# Shaping a minibinder against a TusE/DsrC/DsvC sulfur relay protein

How can a small helical protein cover exposed aromatic rings while also satisfying the charged and polar groups beside them? That was the problem posed by this site on a TusE/DsrC/DsvC family sulfur relay protein from Peptococcaceae. All structures here were computed, and each verdict on binding rests on a prediction, not an experiment.

Target sequence: MSRFNILGSQIRRHYLYLGAICVEDEKIWQEMTECILTKEGIDPITPRHREIMAFLRQYYLERQRSPSVREICAQTNSTSGDFFALFSDWPHTLFVINSIVSQVLGIPFWHTEQD

Starting binder, 82 residues: PSPEEQRAMARSRLKKMSSEGWPAFQAALIDAYDFVEEEREQLAASGKNPAEVALHDLILERLFMVLEVLLPVMEQRALEQQ

Folding the sequences together gives this model.
Amino acid sequence: MSRFNILGSQIRRHYLYLGAICVEDEKIWQEMTECILTKEGIDPITPRHREIMAFLRQYYLERQRSPSVREICAQTNSTSGDFFALFSDWPHTLFVINSIVSQVLGIPFWHTEQD
Amino acid sequence: PSPEEQRAMARSRLKKMSSEGWPAFQAALIDAYDFVEEEREQLAASGKNPAEVALHDLILERLFMVLEVLLPVMEQRALEQQ
Repeated sequence: MSRFNILGSQIRRHYLYLGAICVEDEKIWQEMTECILTKEGIDPITPRHREIMAFLRQYYLERQRSPSVREICAQTNSTSGDFFALFSDWPHTLFVINSIVSQVLGIPFWHTEQD
Repeated sequence: PSPEEQRAMARSRLKKMSSEGWPAFQAALIDAYDFVEEEREQLAASGKNPAEVALHDLILERLFMVLEVLLPVMEQRALEQQ
């Protein structure tokens, strides 16, 4: 049972203040993203889900922003159909990705550039 | 879920998002829409399986639905800031 589900808004506030540690520690990143995915109703979490989550982490470490759908598909060898099916209902996928970006990376919104 | 329920869910999720993030999310939706549309055009031109073209049309319809829901939400915020 995930501690994140019990402490909801307090946990989100903590991760926002922790900043980079949530993405720099691979174990924390995996635990947090899988908790969010489970909360969004994604069960089971497959190796493909983990591959996309790992890409989001690496992209953020290198560029300090989230990737576009085009970049995700190109770099993870996904078709758009596969990508949009992977995270449950369309267009639910983009809400799921935005939830991970805002809650874990401490960015309150999805964007393609850091200001 | 019905189209009305999907719209209500999208509206609810958008309102839980920070309003400062709505323009960036809109841009991400438009970019995703353009990408899927480009893929659709290539599939249609190549004579690819019509089922794949129909799948892309469905994705485009659902992306457009979220864009339609987002516009009134953003307009209401702009009015509140006058």

Each step mutated the parent sequence, meaning the best binder so far, and was judged against it.

## 1. E20R, L58M and R62N

Binder R62, in helix 3, lay against target W90, while E20 and L58 had no steady partners. The trio was predicted to be strongly deleterious and was discarded. No reliable bound arrangement emerged. Asparagine may have been too short to cover the tryptophan, but the other mutations could also have contributed.

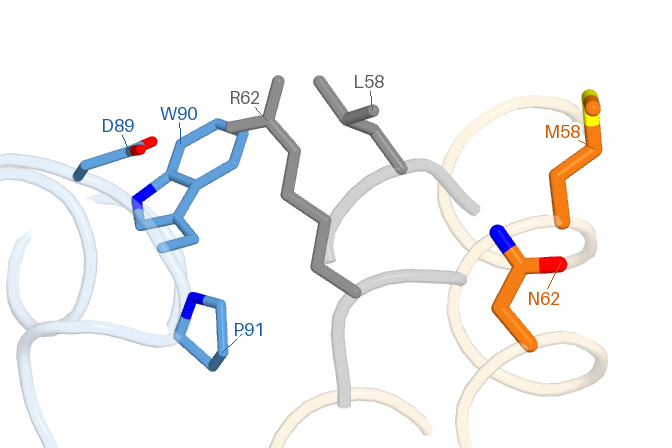
R62N and L58M overlaid on the parent pose near target D89, W90 and P91, with old side chains gray, new ones orange and target residues blue. Throughout, dashed lines are the polar contacts of just the one model drawn; the text goes by what most predictions agree on, which may be fewer bonds.

## 2. M9V and H56R

M9, in helix 1, grazed target H92, and H56, in helix 3, hydrogen-bonded to target S80. Predicted affinity decreased sharply, so the parent stayed. The model could not place this binder with confidence. Valine's poor fit to helices or arginine's greater length might have been responsible.

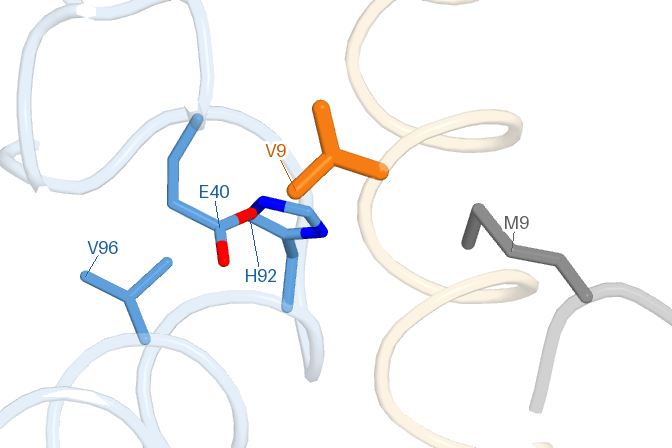
M9V overlaid on the parent pose near target E40, H92 and V96.

## 3. F35D and I59A

F35, in helix 2, rested on target V69, R70 and C73, and I59, in helix 3, on target F84 and W90. These mutations were predicted to impair binding severely and were dropped. No convincing complex formed, plausibly because both removed nonpolar cover and aspartate brought a charge beside the target's valine.

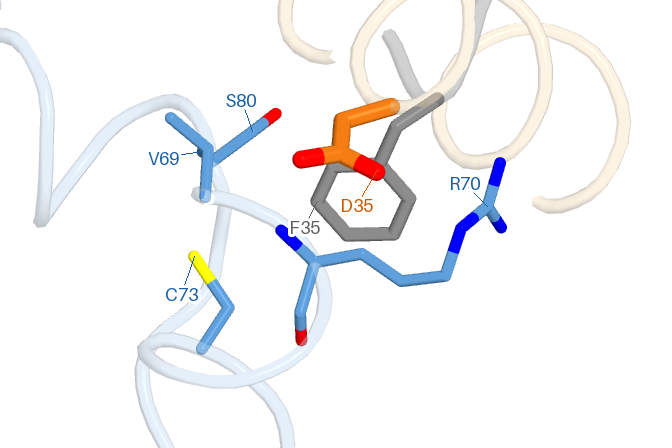
F35D overlaid on the parent pose near target V69, R70, C73 and S80.

## 4. E20I and L58W

Neither E20, in helix 2, nor L58, in helix 3, touched the target steadily. Predicted affinity fell steeply, and the pair was rejected. The binder's placement became uncertain, which the old contacts did not explain. Positions without a target partner may still influence the binder's own fold.

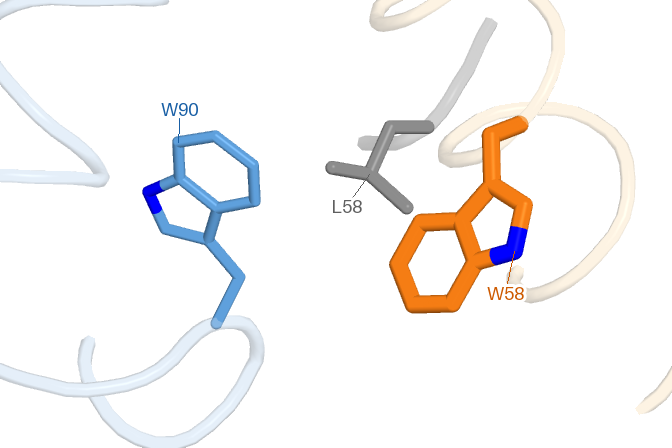
L58W overlaid on the parent pose near target W90.

## 5. A27F, L55R and R62K

A27 had no steady partner, L55, in helix 3, brushed target G81, and R62 lay on target W90. The combination was predicted to be beneficial and became the parent sequence.

R55 packed against target G81 and formed a salt bridge with target D82. K62 kept the tryptophan contact, while F27 found no partner. The new charge pair was the likeliest explanation, although R55 was never tested alone.

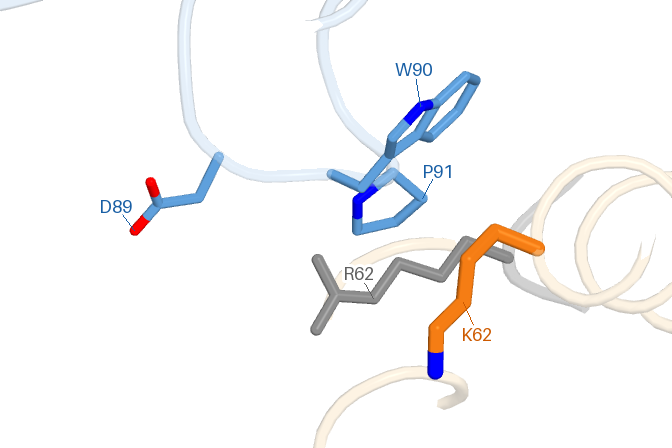
R62K beside target D89, W90 and P91.

## 6. R13V and A24H

R13, in helix 1, paired its charge with target E40 and packed on target F95. A24, in helix 2, touched target H111. Predicted affinity decreased, and neither mutation was kept.

V13 still reached target F95 but could form no salt bridge, and H24 only skimmed target F109. Binder E52 also came near the like-charged target D82. Poorer charge matching probably contributed.

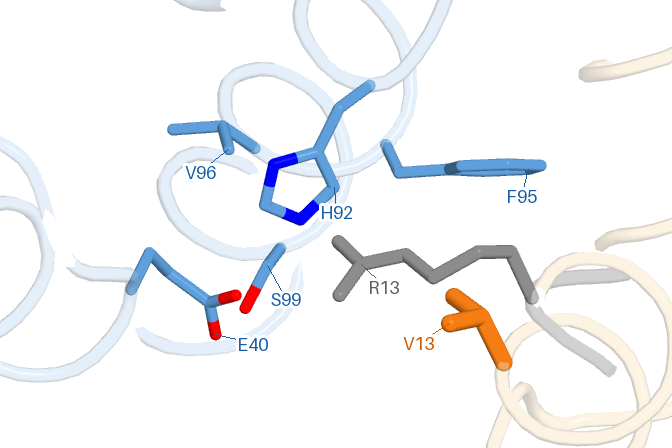
R13V among target E40, H92, F95, V96 and S99.

## 7. R13Y, L14F and F25L

R13 bridged to target E40 and, like L14, leaned on target F95. F25, in helix 2, covered target L94, F95 and W110. The set was predicted to impair binding, leaving the parent unchanged.

Y13 hydrogen-bonded to target E40 and H92, and both it and F14 packed on target F95. L25, however, barely reached target F95 and N98, and binder M17 lost its contact. New contacts from binder L29 and D31 apparently did not offset the thinner aromatic packing and lost charge pair at position 13.

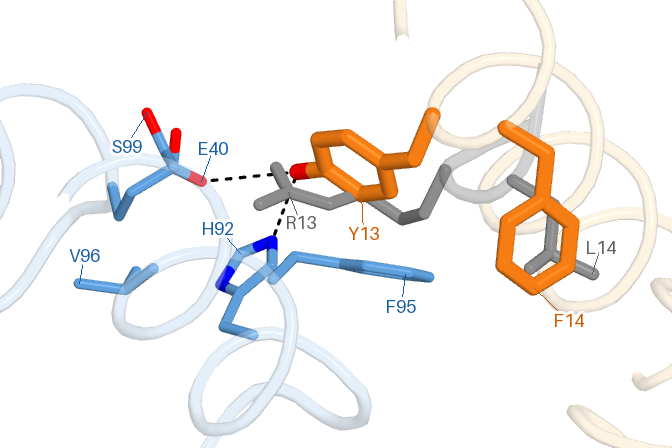
R13Y and L14F among target E40, H92, F95, V96 and S99.

## 8. M17F and G21L

M17, in a binder loop, lay on target F95, while G21, early in helix 2, lightly touched target P108 and W110. The pair was predicted to be deleterious and was set aside.

F17 packed on target F95 and N98, and L21 on target P108. Binder F25 also reached target N98, but binder A24 left target H111. The added bulk may have nudged helix 2 away from that target loop.

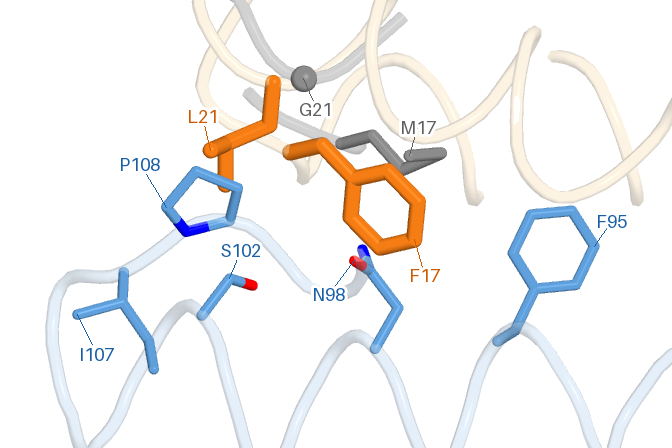
M17F and G21L beside target F95, N98, S102, I107 and P108.

## 9. A24F, F35T and L63A

A24 touched target H111, F35 covered target V69, R70, C73 and S80, and L63, in helix 3, met target F84. A large decrease in predicted affinity followed, and the parent stood. No trustworthy pose remained. Shrinking two nonpolar side chains while enlarging a small one could have spoiled the fit in several places.

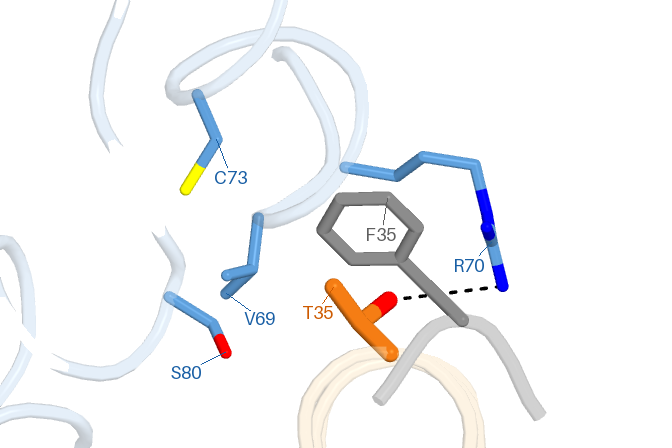
F35T overlaid on the parent pose near target V69, R70, C73 and S80.

## 10. F35L and E39S

F35 sat on target V69, R70, C73 and S80, and E39, a turn further along, hydrogen-bonded to that serine. The mutations were predicted to impair binding greatly and were not adopted.

L35 kept its partners except target C73, and S39 still bonded to target S80. Binder L29 and K62 gained packing, while binder E52 approached target D82, a possible repulsion. These modest changes did not explain so large a decline.

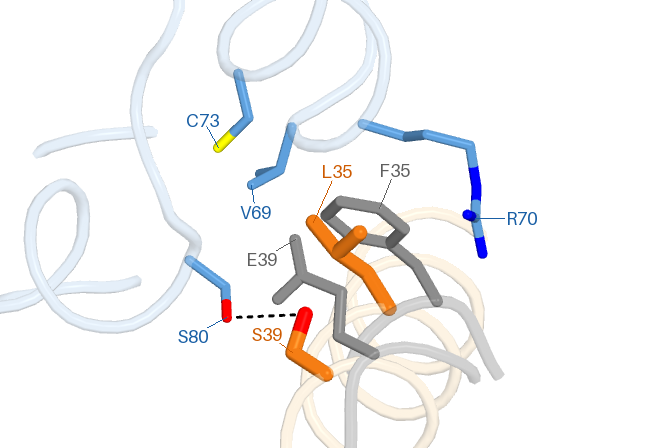
F35L and E39S beside target V69, R70, C73 and S80.

## 11. A10R, M17F and E39D

A10, in helix 1, grazed target F95, M17 packed on it, and E39 bonded to target S80. This variant was predicted to be highly deleterious and was abandoned.

The binder shifted: R10 met target L16, and F17 moved to target S102 and Q103. D39 kept its hydrogen bond and binder F25 and D31 gained contacts, but binder R13 and L14 left target F95, and R13 lost target E40. Bulk at position 10 or 17 may have displaced helix 1.

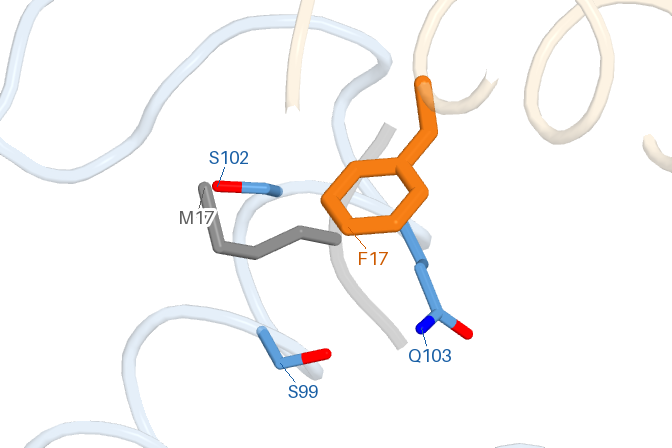
M17F near target S99, S102 and Q103, with the old binder overlaid on the new pose.

## 12. M9E and F35L

M9 barely met target H92, and F35 covered target V69, R70, C73 and S80. Predicted affinity increased, making this the parent sequence.

E9 packed against target W90 and hydrogen-bonded to it, while L35 kept all the phenylalanine's partners. Binder L29 gained target L94, binder A32 gained target F84, and binder D31 bridged to target R70, though binder H56 lost its hydrogen bond. Leucine may have let helix 2 settle closer. Since F35L also appeared in step 10, that decline more likely involved E39S, although M9E may have compensated for the leucine here.

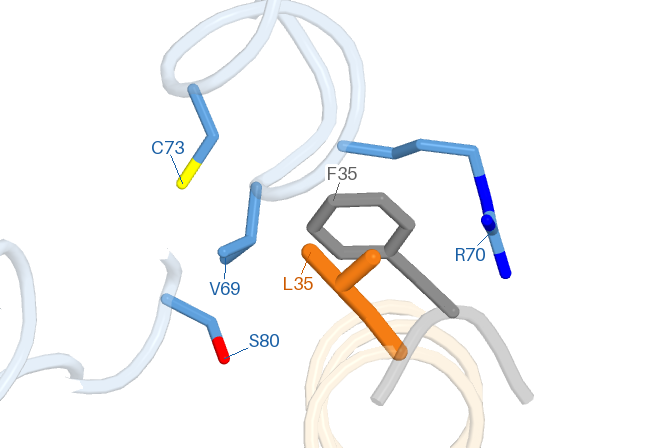
F35L beside target V69, R70, C73 and S80.

## 13. A32F and V36I

In helix 2, A32 touched target V69 and F84, and V36 also met that phenylalanine. The pair was predicted to be severely deleterious and was rejected. The model found no dependable complex. Both side chains grew on an already packed face, so crowding was a reasonable suspect.

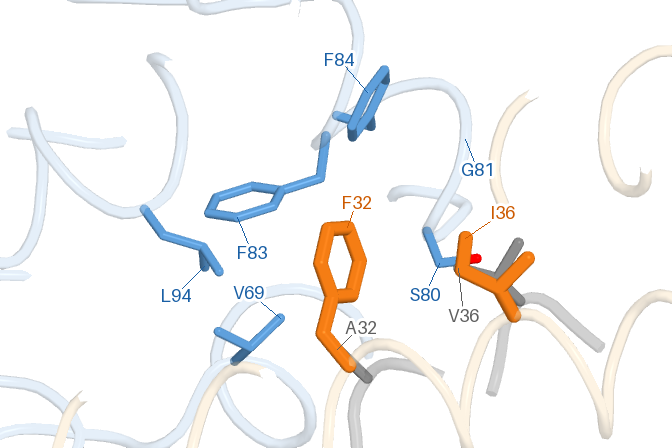
A32F and V36I overlaid on the parent pose near target V69, S80, G81, F83, F84 and L94.

## 14. A32L, V36S and R55E

A32 and V36 shared target F84, with A32 also touching target V69. R55 lay on target G81 and paired with target D82. Predicted affinity dropped heavily, and the parent was retained. Again there was no reliable pose. Leucine could have crowded the site, serine offered little nonpolar surface, and glutamate would be expected to repel the aspartate.

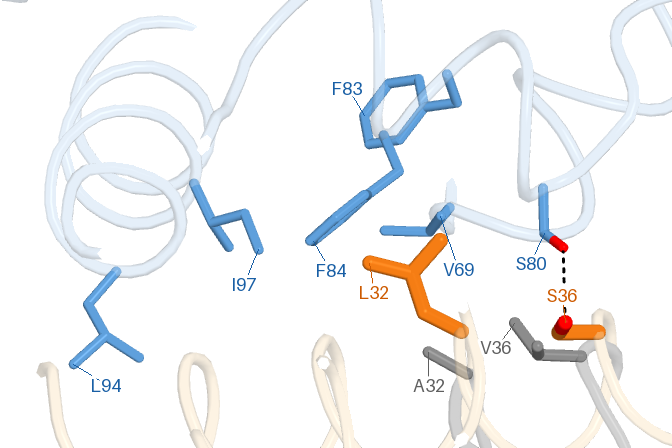
A32L and V36S overlaid on the parent pose near target V69, S80, F83, F84, L94 and I97.

## 15. A24S, D31E and K62P

A24 packed on target W110 and H111, D31 bridged to target R70, and K62 brushed target D89 and H92. The trio was predicted to impair binding and went no further.

S24 had no steady partner, and E31 merely skimmed target S68. P62 packed on target W90, but binder P1 and E9 lost packing and a hydrogen bond there, respectively. Proline may have distorted helix 3, compounding the lost salt bridge.

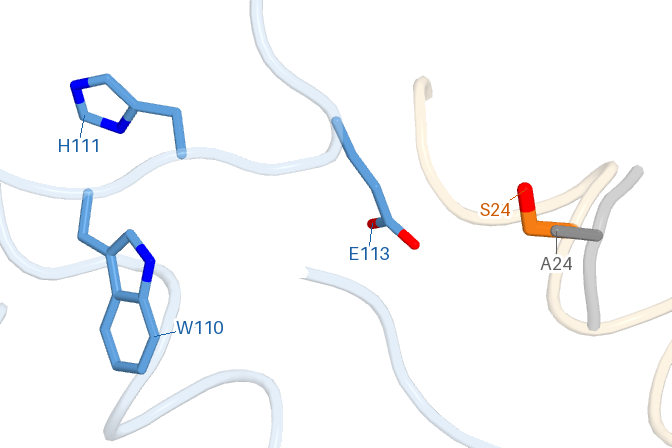
A24S near target W110, H111 and E113.

## 16. M17L, L29D and E39D

M17 rested on target F95 and L29 on target L94. E39 packed on target T79 and S80, hydrogen-bonding to the serine and to the backbone of target S80 and G81. Predicted affinity decreased markedly, so the mutations were dropped.

The binder moved, leaving L17 and D29 without steady partners, and D39 bonded only to target S80. Binder P23 and M74 reached target W110, but helix 1 lost contacts with target W90. A charge facing leucine was probably costly, and the shorter aspartate at position 39 may have added to the loss.

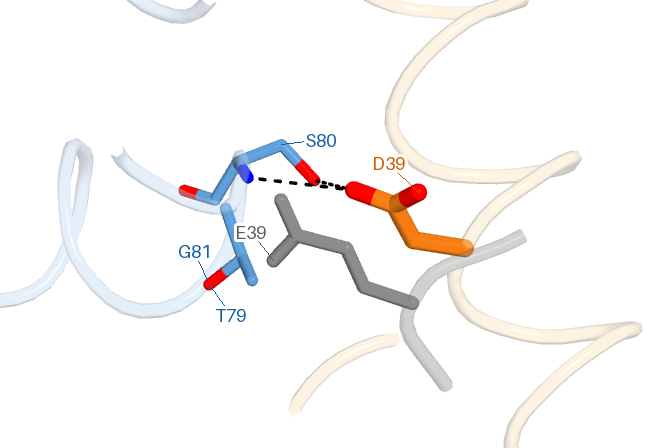
E39D beside target T79, S80 and G81.

## What the predictions favor

The best design came from step 12 and carried M9E, A27F, F35L, L55R and R62K. Its modelled interface was confident, and its predicted binding was far better than the starting binder's.

Final sequence: PSPEEQRAEARSRLKKMSSEGWPAFQFALIDAYDLVEEEREQLAASGKNPAEVARHDLILEKLFMVLEVLLPVMEQRALEQQ

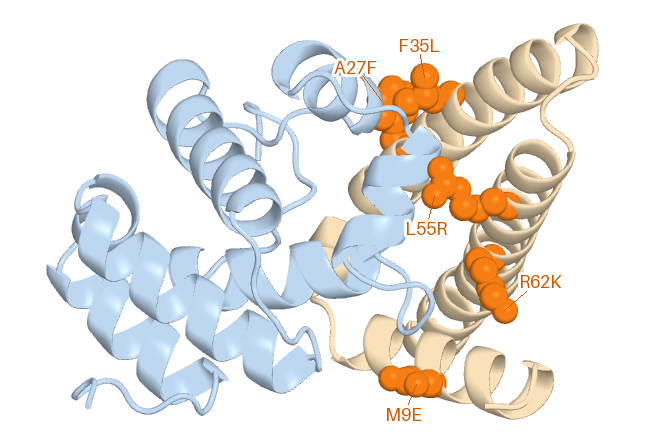
The final complex, with the target pale blue, the binder pale orange and side chains that differ from the start as orange spheres.

Because mutations came in groups, preferences at single positions remain inferences. The predictions favored nonpolar cover from binder L14, M17, F25 and L29 over target L94, F95 and W110, and from binder V36, I59 and L63 over target F84. Position 35 suited leucine or phenylalanine against target V69, R70 and C73, while binder positions 10, 24 and 32 fared best as alanine.

Around this core, the predictions favored matched polar groups: binder R13 with target E40, binder D31 and E38 with target R70, and binder R55 with target D82. Glutamate's reach suited binder position 9 beside target W90 and position 39 beside target S80 and G81. The changes to avoid were enlarging those small alanines, shrinking or charging the nonpolar core, breaking salt bridges and placing proline inside helix 3.